# Design review: a nanobody against Agrilus ejaculatory bulb-specific protein 3-like

Target, ejaculatory bulb-specific protein 3-like from Agrilus (possibly a single domain): MANSTWVSFCIFFAVLTTIFAQHDIIARLQSINLDEVVNNDRLFNNFYKCLTDEGRCSKDAKSVKNLTIEIVKTKCSQCTDDEKSLIKKSLDLVKKRRPEQFKILSVKYDPEDVLDELKK

Starting nanobody, numbered sequentially like the target: QVQLQESGGGLVQAGGSLRLSCAASGSISSIYLMGWYRQAPGKEREFVAAITSFGKIEYADSVKGRFTISRDNAKNTVYLQMNSLKPEDTAVYYCAVDLNQYTFHYYWGQGTQVTVSS

Folding the sequences together gives this model.
Amino acid sequence: MANSTWVSFCIFFAVLTTIFAQHDIIARLQSINLDEVVNNDRLFNNFYKCLTDEGRCSKDAKSVKNLTIEIVKTKCSQCTDDEKSLIKKSLDLVKKRRPEQFKILSVKYDPEDVLDELKK
Amino acid sequence: QVQLQESGGGLVQAGGSLRLSCAASGSISSIYLMGWYRQAPGKEREFVAAITSFGKIEYADSVKGRFTISRDNAKNTVYLQMNSLKPEDTAVYYCAVDLNQYTFHYYWGQGTQVTVSS
């Protein structure tokens, strides 16, 4: 008797925590030196392996992974214009420096091209 | 408990064509991503192409314009049409399937050999 009530409560709680975490987008992205990561093969490979579940996640890589999932799931519905601008800048940096890996991550995480719509 | 069966590999002359197939079976309710990777002797396994259940497609730059990926969701089957084959395409081609969007847990086929002679 477990209980659709407990499952419903857990689902509701998980949704609330996801919404709360998204409100810190600027702080979470600014705490990460993405320029340093994308320009260093070892650092980027470690980020990439975390994002593809092929390796352990550093605190920063896990934060980027969770943020990407949150933005895609919500279709950036709660993003401010400043947040959209920062997300777009970050994505353009990765796409420019790591185009092949960007394609793989994009097909997996963003099948509806939610993040491409931020380019406006 | 997903099983993947590749077919369609073989020996072909440069400029020729092959069509690979991979059928997924087992305890499957839906498949998010189906794709192809390849591994040449002495090299790392590399991405070739992928297609999602939403219809998003990506190709490696080295095969774009020559290879075409497609899927038949009713048969849980993915295809790779390979045209204008080059000796550099010689590799074991692996089918990859991922059931969920937000976790990378690939089921892998056993591979099918593609050999392109000049």

All structures and outcomes here are computed rather than measured, with each effect judged by comparing predicted interfaces.

## Round 1: Y102D

Y102D is predicted to be very harmful relative to the starting design, the first baseline. Binder Tyr102, in CDR3, lies against target Ile69 and Lys73, and with aspartate there the nanobody has no reliable placement. A short, charged side chain probably cannot replace a ring covering isoleucine and the hydrocarbon stem of lysine.

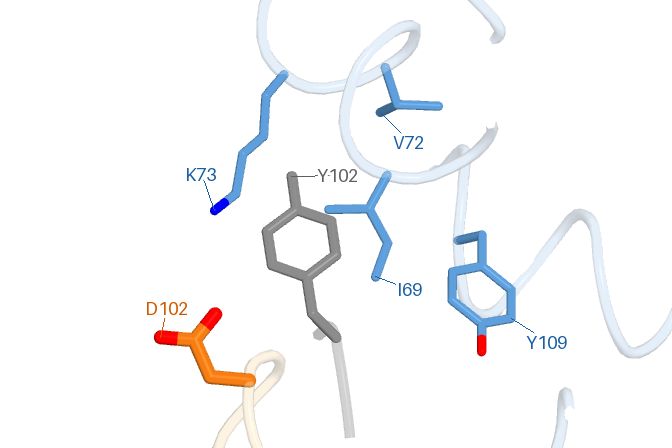
Y102D is overlaid on the baseline pose near target Ile69 and Lys73, with the old side chain gray, the new one orange and target residues blue. The close-ups each come from a single predicted structure, whose polar contacts are dashed; the text counts only contacts that most of the models share.

## Round 2: Y102R

Y102R is also predicted to be very harmful. The ring against target Ile69 and Lys73 is again removed, and the binding mode becomes uncertain. Arginine might repel that lysine, but since both charges fare badly, lost nonpolar contact is the simpler inference.

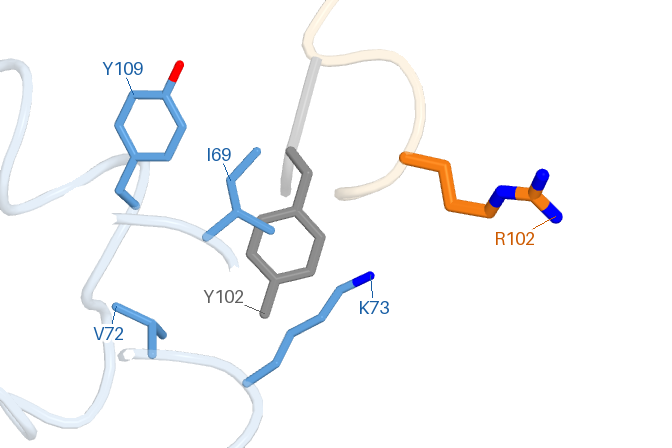
Y102R is overlaid on the baseline pose beside target Ile69, Val72, Lys73 and Tyr109.

## Round 3: F54W/Y59Q/Y102H/T103V

Together, F54W/Y59Q/Y102H/T103V are predicted to do serious harm. In the baseline, binder Phe54 rests on target Pro111 and Glu112, binder Tyr59 grazes target Lys103, and binder Thr103 hydrogen-bonds through its backbone to target Lys108. The variant gives no dependable complex. A smaller, more polar histidine may cover target Ile69 poorly, but its effect cannot be separated from the others.

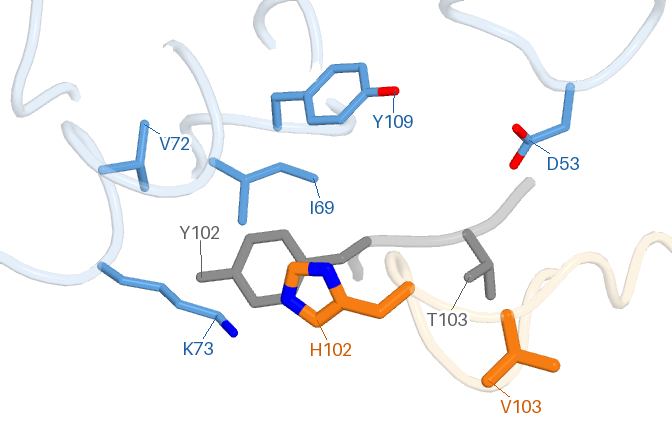
Y102H/T103V is superimposed on the baseline pose near target Asp53, Ile69 and Lys73.

## Round 4: Q101H

For Q101H, the prediction is strongly harmful. Binder Gln101 hydrogen-bonds to the backbone of target Tyr109 and touches target Pro111, where a helix gives way to a loop. Histidine's rigid ring may fit this corner badly, although the variant's placement is too uncertain to show it.

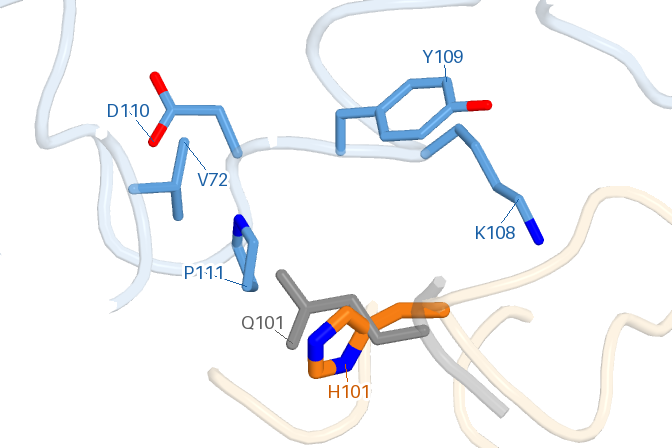
Q101H is shown with target Lys108, Tyr109 and Pro111.

## Round 5: Y32R/Y59W/Y102K/F104Y

The set Y32R/Y59W/Y102K/F104Y is predicted to be very harmful. Binder Tyr32, in CDR1, normally hydrogen-bonds to the target backbone at Val107 and Lys108, while binder Phe104 nestles among target Leu51, Thr52, Asp53, Lys108 and Tyr109. No convincing arrangement emerges after the edits. Swapping two tyrosines for positive charges beside target Lys108 and Lys73 is a plausible cause, though not an isolated one.

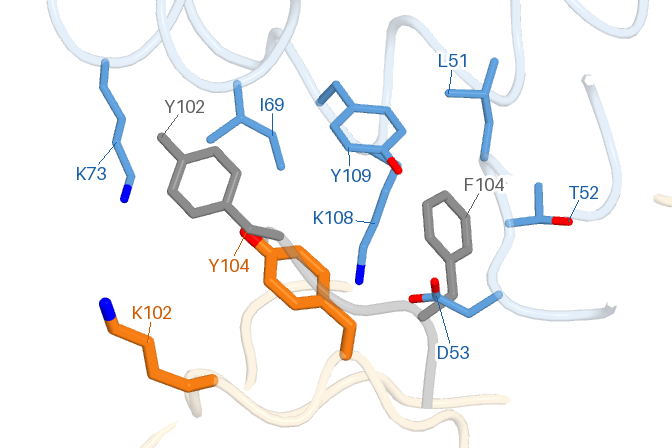
Y102K/F104Y is laid over the baseline pose near target Leu51, Ile69, Lys73 and Lys108.

## Round 6: Q101V

Q101V is predicted to be helpful and joins the baseline. Valine keeps the contact with target Pro111 but gives up glutamine's hydrogen bond to the backbone of target Tyr109. Binder Tyr102 gains a backbone-to-backbone hydrogen bond with target Lys108, and binder Leu33 and Lys56 settle against target Val107 and Ser106, respectively. Meanwhile, binder Tyr32 loses its bond to the backbone of target Lys108, and binder Ala50 and Thr52 ease away from target Val107.

Compact valine may let CDR3 seat differently. With glutamine and valine both accommodated and histidine not, shape seems to matter more here than polarity.

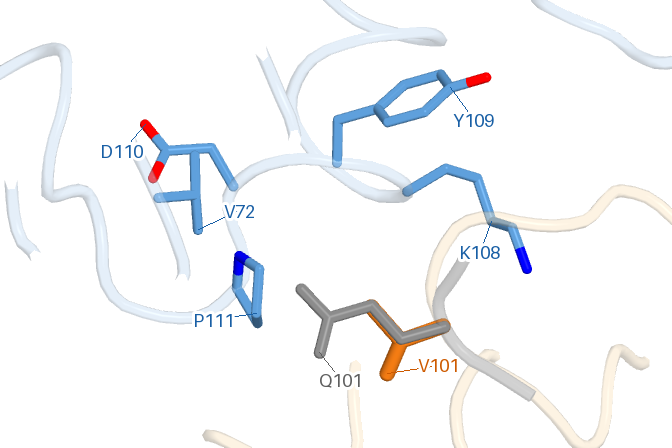
Q101V appears beside target Lys108, Tyr109 and Pro111.

## Round 7: T52N/Y102F

On the Val101 baseline, T52N/Y102F is predicted to be highly harmful. Beforehand, binder Thr52 only brushes target Val107, and binder Tyr102 lies against target Ile69, Lys73 and Tyr109. Afterward, the nanobody cannot be placed reliably. The contacts do not explain this, since phenylalanine retains the ring and the tyrosine's hydrogen bonds to the target use only its backbone.

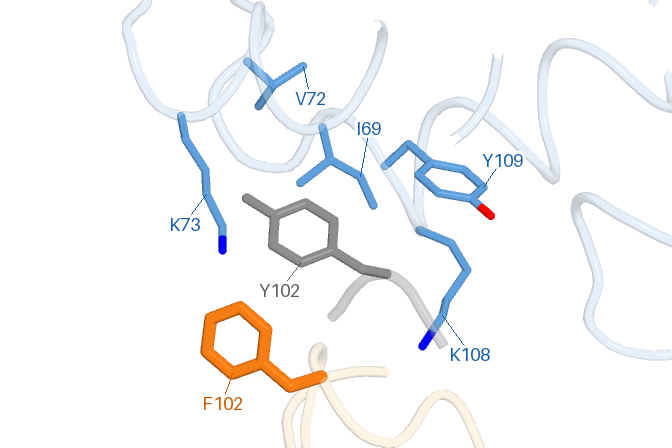
Y102F is overlaid on the baseline pose among target Ile69, Lys73 and Tyr109.

## Round 8: A50D/F54Y/Y59D/D98N

Substantial harm is predicted for A50D/F54Y/Y59D/D98N. Binder Asp98 forms a salt bridge with target Lys108 that neutral asparagine cannot make, and A50D introduces a charge near nonpolar target Val107. Either could explain why no clear binding mode appears, and the edits beside target Pro111 and Lys103 may contribute.

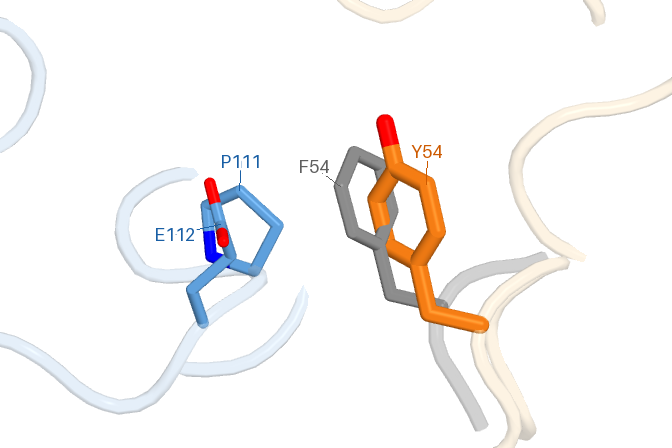
F54Y is superimposed on the baseline pose next to target Pro111 and Glu112.

## Round 9: D98N/F104W

D98N/F104W is predicted to be harmful. The salt bridge to target Lys108 disappears, leaving binder Asn98 without a consistent partner, and binder Tyr32 and Leu33 no longer press against that lysine. Binder Trp104 touches only target Thr52 and Lys108, whereas phenylalanine also reaches target Leu51, Asp53, Ile104 and Tyr109. The grip around the lysine appears to loosen, but this pair does not reveal which edit is responsible.

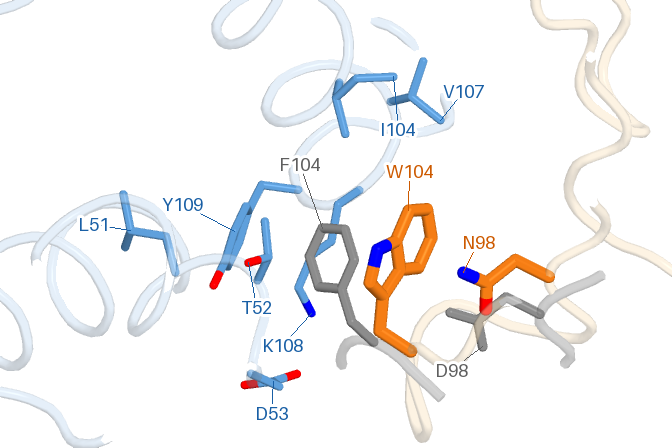
D98N/F104W is shown with target Leu51, Thr52, Asp53, Lys108 and Tyr109.

## Round 10: L33F/Y59R/Y102H/F104I

L33F/Y59R/Y102H/F104I comes out as very harmful in the prediction. The edits enlarge binder Leu33 against target Val107 and Lys108, add positive charge near target Lys103, and replace the CDR3 rings that meet target Tyr109. No trustworthy complex results. Crowding, repulsion and reduced aromatic contact are all possible reasons.

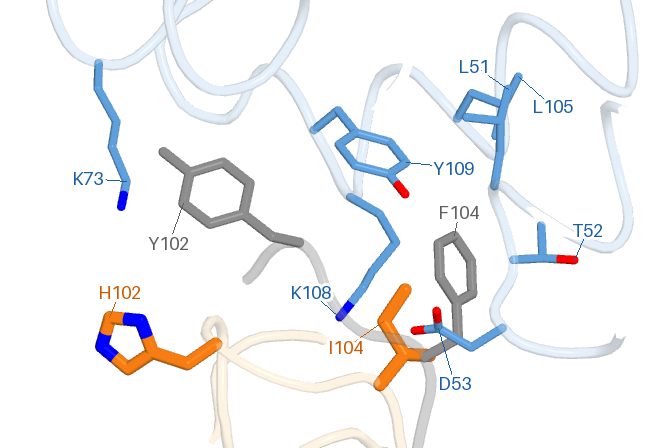
Y102H/F104I is laid over the baseline pose near target Leu51, Lys73, Lys108 and Tyr109.

## Round 11: T103K/Y106F

The pair T103K/Y106F is predicted to be strongly harmful. In the baseline, binder Thr103 bonds to target Lys108 through its backbone, and binder Tyr106 only skims the same residue. Neither contact obviously needs the original side chain, yet the variant's position is unresolved. A new positive charge near target Lys108 may be unfavorable.

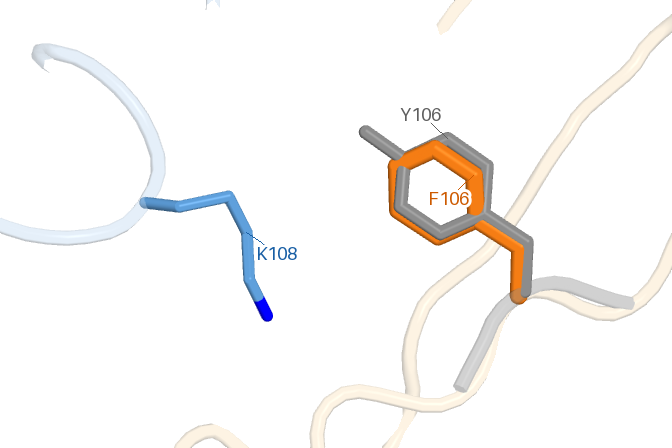
Y106F is overlaid on the baseline pose beside target Lys108.

## Round 12: F54Y/N100R/V101Q/Y102F

F54Y/N100R/V101Q/Y102F is predicted to be helpful and becomes the baseline, undoing Q101V. Binder Phe102 adds target Val72 to its contacts with target Ile69, Lys73 and Tyr109, while losing the tyrosine's backbone hydrogen bonds. Restored binder Gln101 again bonds to the backbone of target Tyr109, and its own backbone bonds to target Lys108. Binder Tyr54 and Arg100 keep their predecessors' contacts, and binder Tyr32, Ala50 and Thr52 recover those lost in round 6.

Fuller nonpolar coverage around target Val72 may help, but no single edit can take the credit. Y102F also appears in round 7, so its company evidently matters.

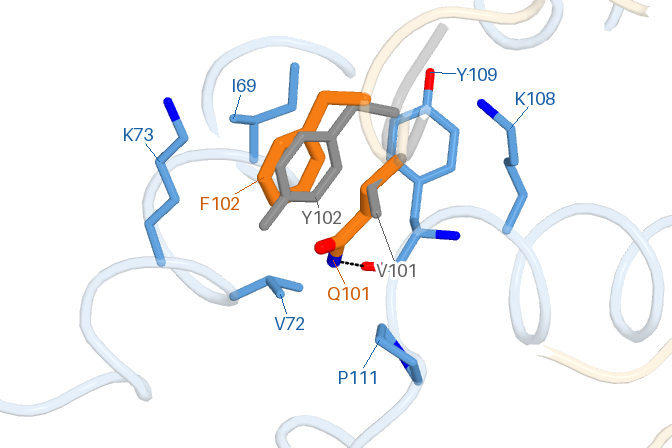
V101Q/Y102F is shown among target Ile69, Val72, Lys73, Tyr109 and Pro111.

## Round 13: D98S

By itself, D98S is predicted to be very harmful. Binder Asp98 both touches target Lys108 and forms a salt bridge with it, whereas the shorter, neutral serine makes no lasting target contact. This isolated edit is the clearest evidence that the lysine needs a charged partner, and it suggests that D98N contributes to the losses in rounds 8 and 9.

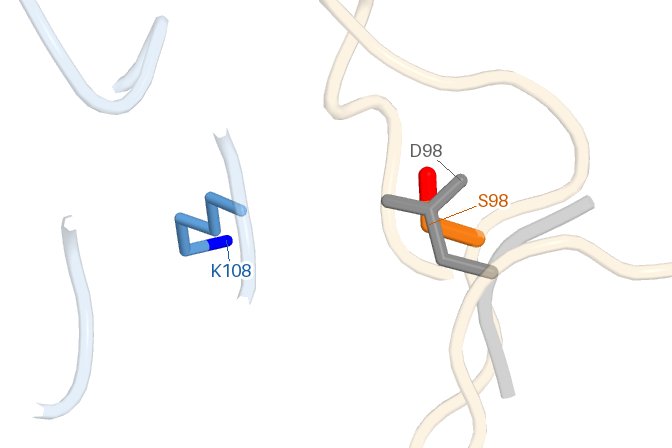
D98S is shown beside target Lys108.

## Round 14: Y54E/D98T

With Y54E/D98T, the predicted effect is severely harmful. Threonine cannot supply the salt bridge to target Lys108, and glutamate replaces a ring lying on target Pro111 and Glu112 with a charge that may repel the latter. The complex is left poorly defined. Losing binder Asp98 could suffice, so the cost of Y54E is unknown.

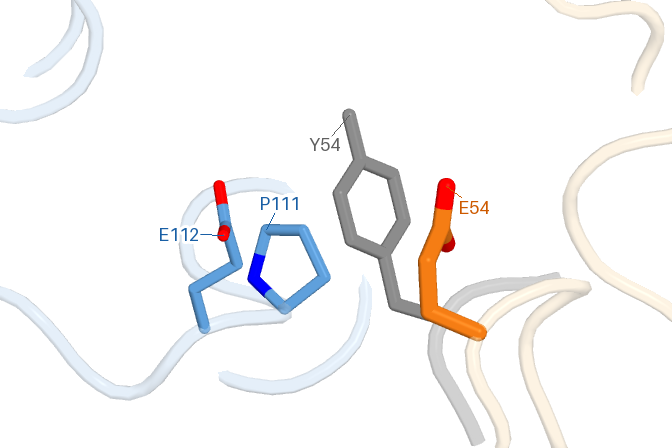
Y54E is superimposed on the baseline pose near target Pro111 and Glu112.

## Round 15: T52N/F104W

T52N/F104W is predicted to be helpful, and both edits are carried forward. Binder Asn52 keeps threonine's contacts with target Val107 and Pro111 and adds a hydrogen bond to the valine's backbone. Binder Trp104 retains phenylalanine's contacts, extends to target Ile104 and Leu105, and hydrogen-bonds to target Tyr109 and the backbone of target Leu51. In exchange, binder Tyr32 and Lys56 lose their bonds to the target backbone at Val107 and Ser106, respectively.

The larger indole plausibly fills its site better while offering a hydrogen-bond donor, though neither edit is isolated. Tryptophan reaches more of the target than in round 9, perhaps because binder Asp98 is intact. Binder Asn52 and Phe102, harmful together in round 7, now coexist, which points to an influence from the surrounding residues.

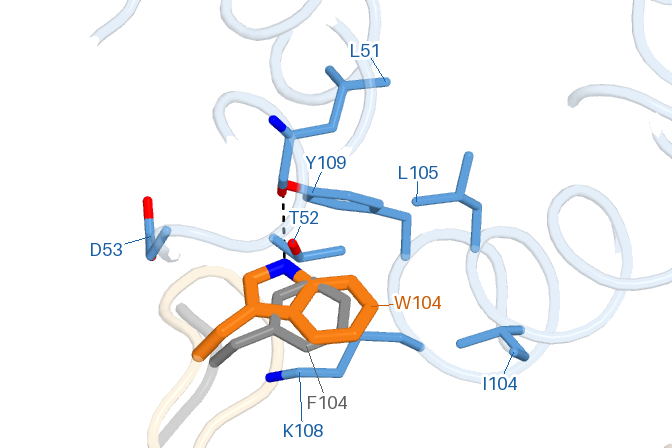
F104W is shown among target Leu51, Ile104, Leu105, Lys108 and Tyr109.

## Round 16: K56L/D98K

K56L/D98K is predicted to be very harmful. Binder Lys56 forms a salt bridge with target Asp113 and hydrogen-bonds to target Ser106 and the backbone of target Asp110, none of which a leucine side chain can do. D98K turns the partner of target Lys108 into a like charge. The variant has no credible placement, probably because these charge pairs are broken.

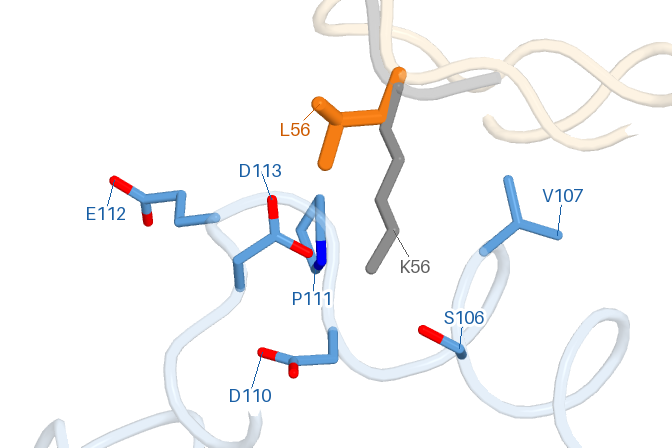
K56L is overlaid on the baseline pose near target Ser106, Asp110 and Asp113.

## The resulting design

The best design is the round 15 baseline, carrying T52N/F54Y/N100R/Y102F/F104W. Its interface is modelled with confidence and predicted to be far better than the starting one.

Final sequence: QVQLQESGGGLVQAGGSLRLSCAASGSISSIYLMGWYRQAPGKEREFVAAINSYGKIEYADSVKGRFTISRDNAKNTVYLQMNSLKPEDTAVYYCAVDLRQFTWHYYWGQGTQVTVSS

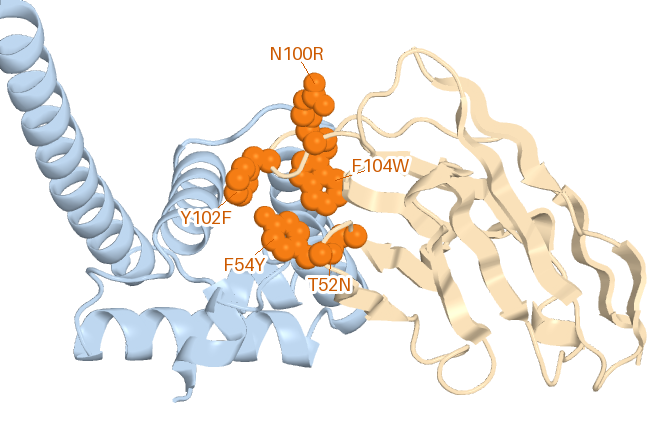
The final complex shows the target in pale blue, the binder in pale orange and the side chains that differ from the start as orange spheres.

## What this target wants from a binder

The predictions favor a binder that surrounds target Lys108. Binder Asp98 supplies the countercharge, Tyr32, Leu33 and Trp104 flank the lysine, and the CDR3 backbone hydrogen-bonds to it. Every variant lacking Asp98 fares worse.

They also favor largely nonpolar aromatic rings at binder positions 102 and 104. In the best design, phenylalanine covers target Ile69, Val72 and Lys73, and tryptophan sits between target Leu51 and Tyr109. Binder position 101 accepts glutamine or valine. In CDR2, the favored design has Asn52 against target Val107, a ring at 54 over target Pro111, and Lys56 paired with target Asp113, although none of these is tested alone.

The predictions argue against removing the acid at binder position 98, placing a charge at 102, or using histidine at 101. Extra positive charge facing target Lys108 is suspect, though binder Arg100 is accommodated. An edit from a harmful combination can still merit another try, since T52N, F54Y, Y102F and F104W all appear in harmful sets before joining the best design.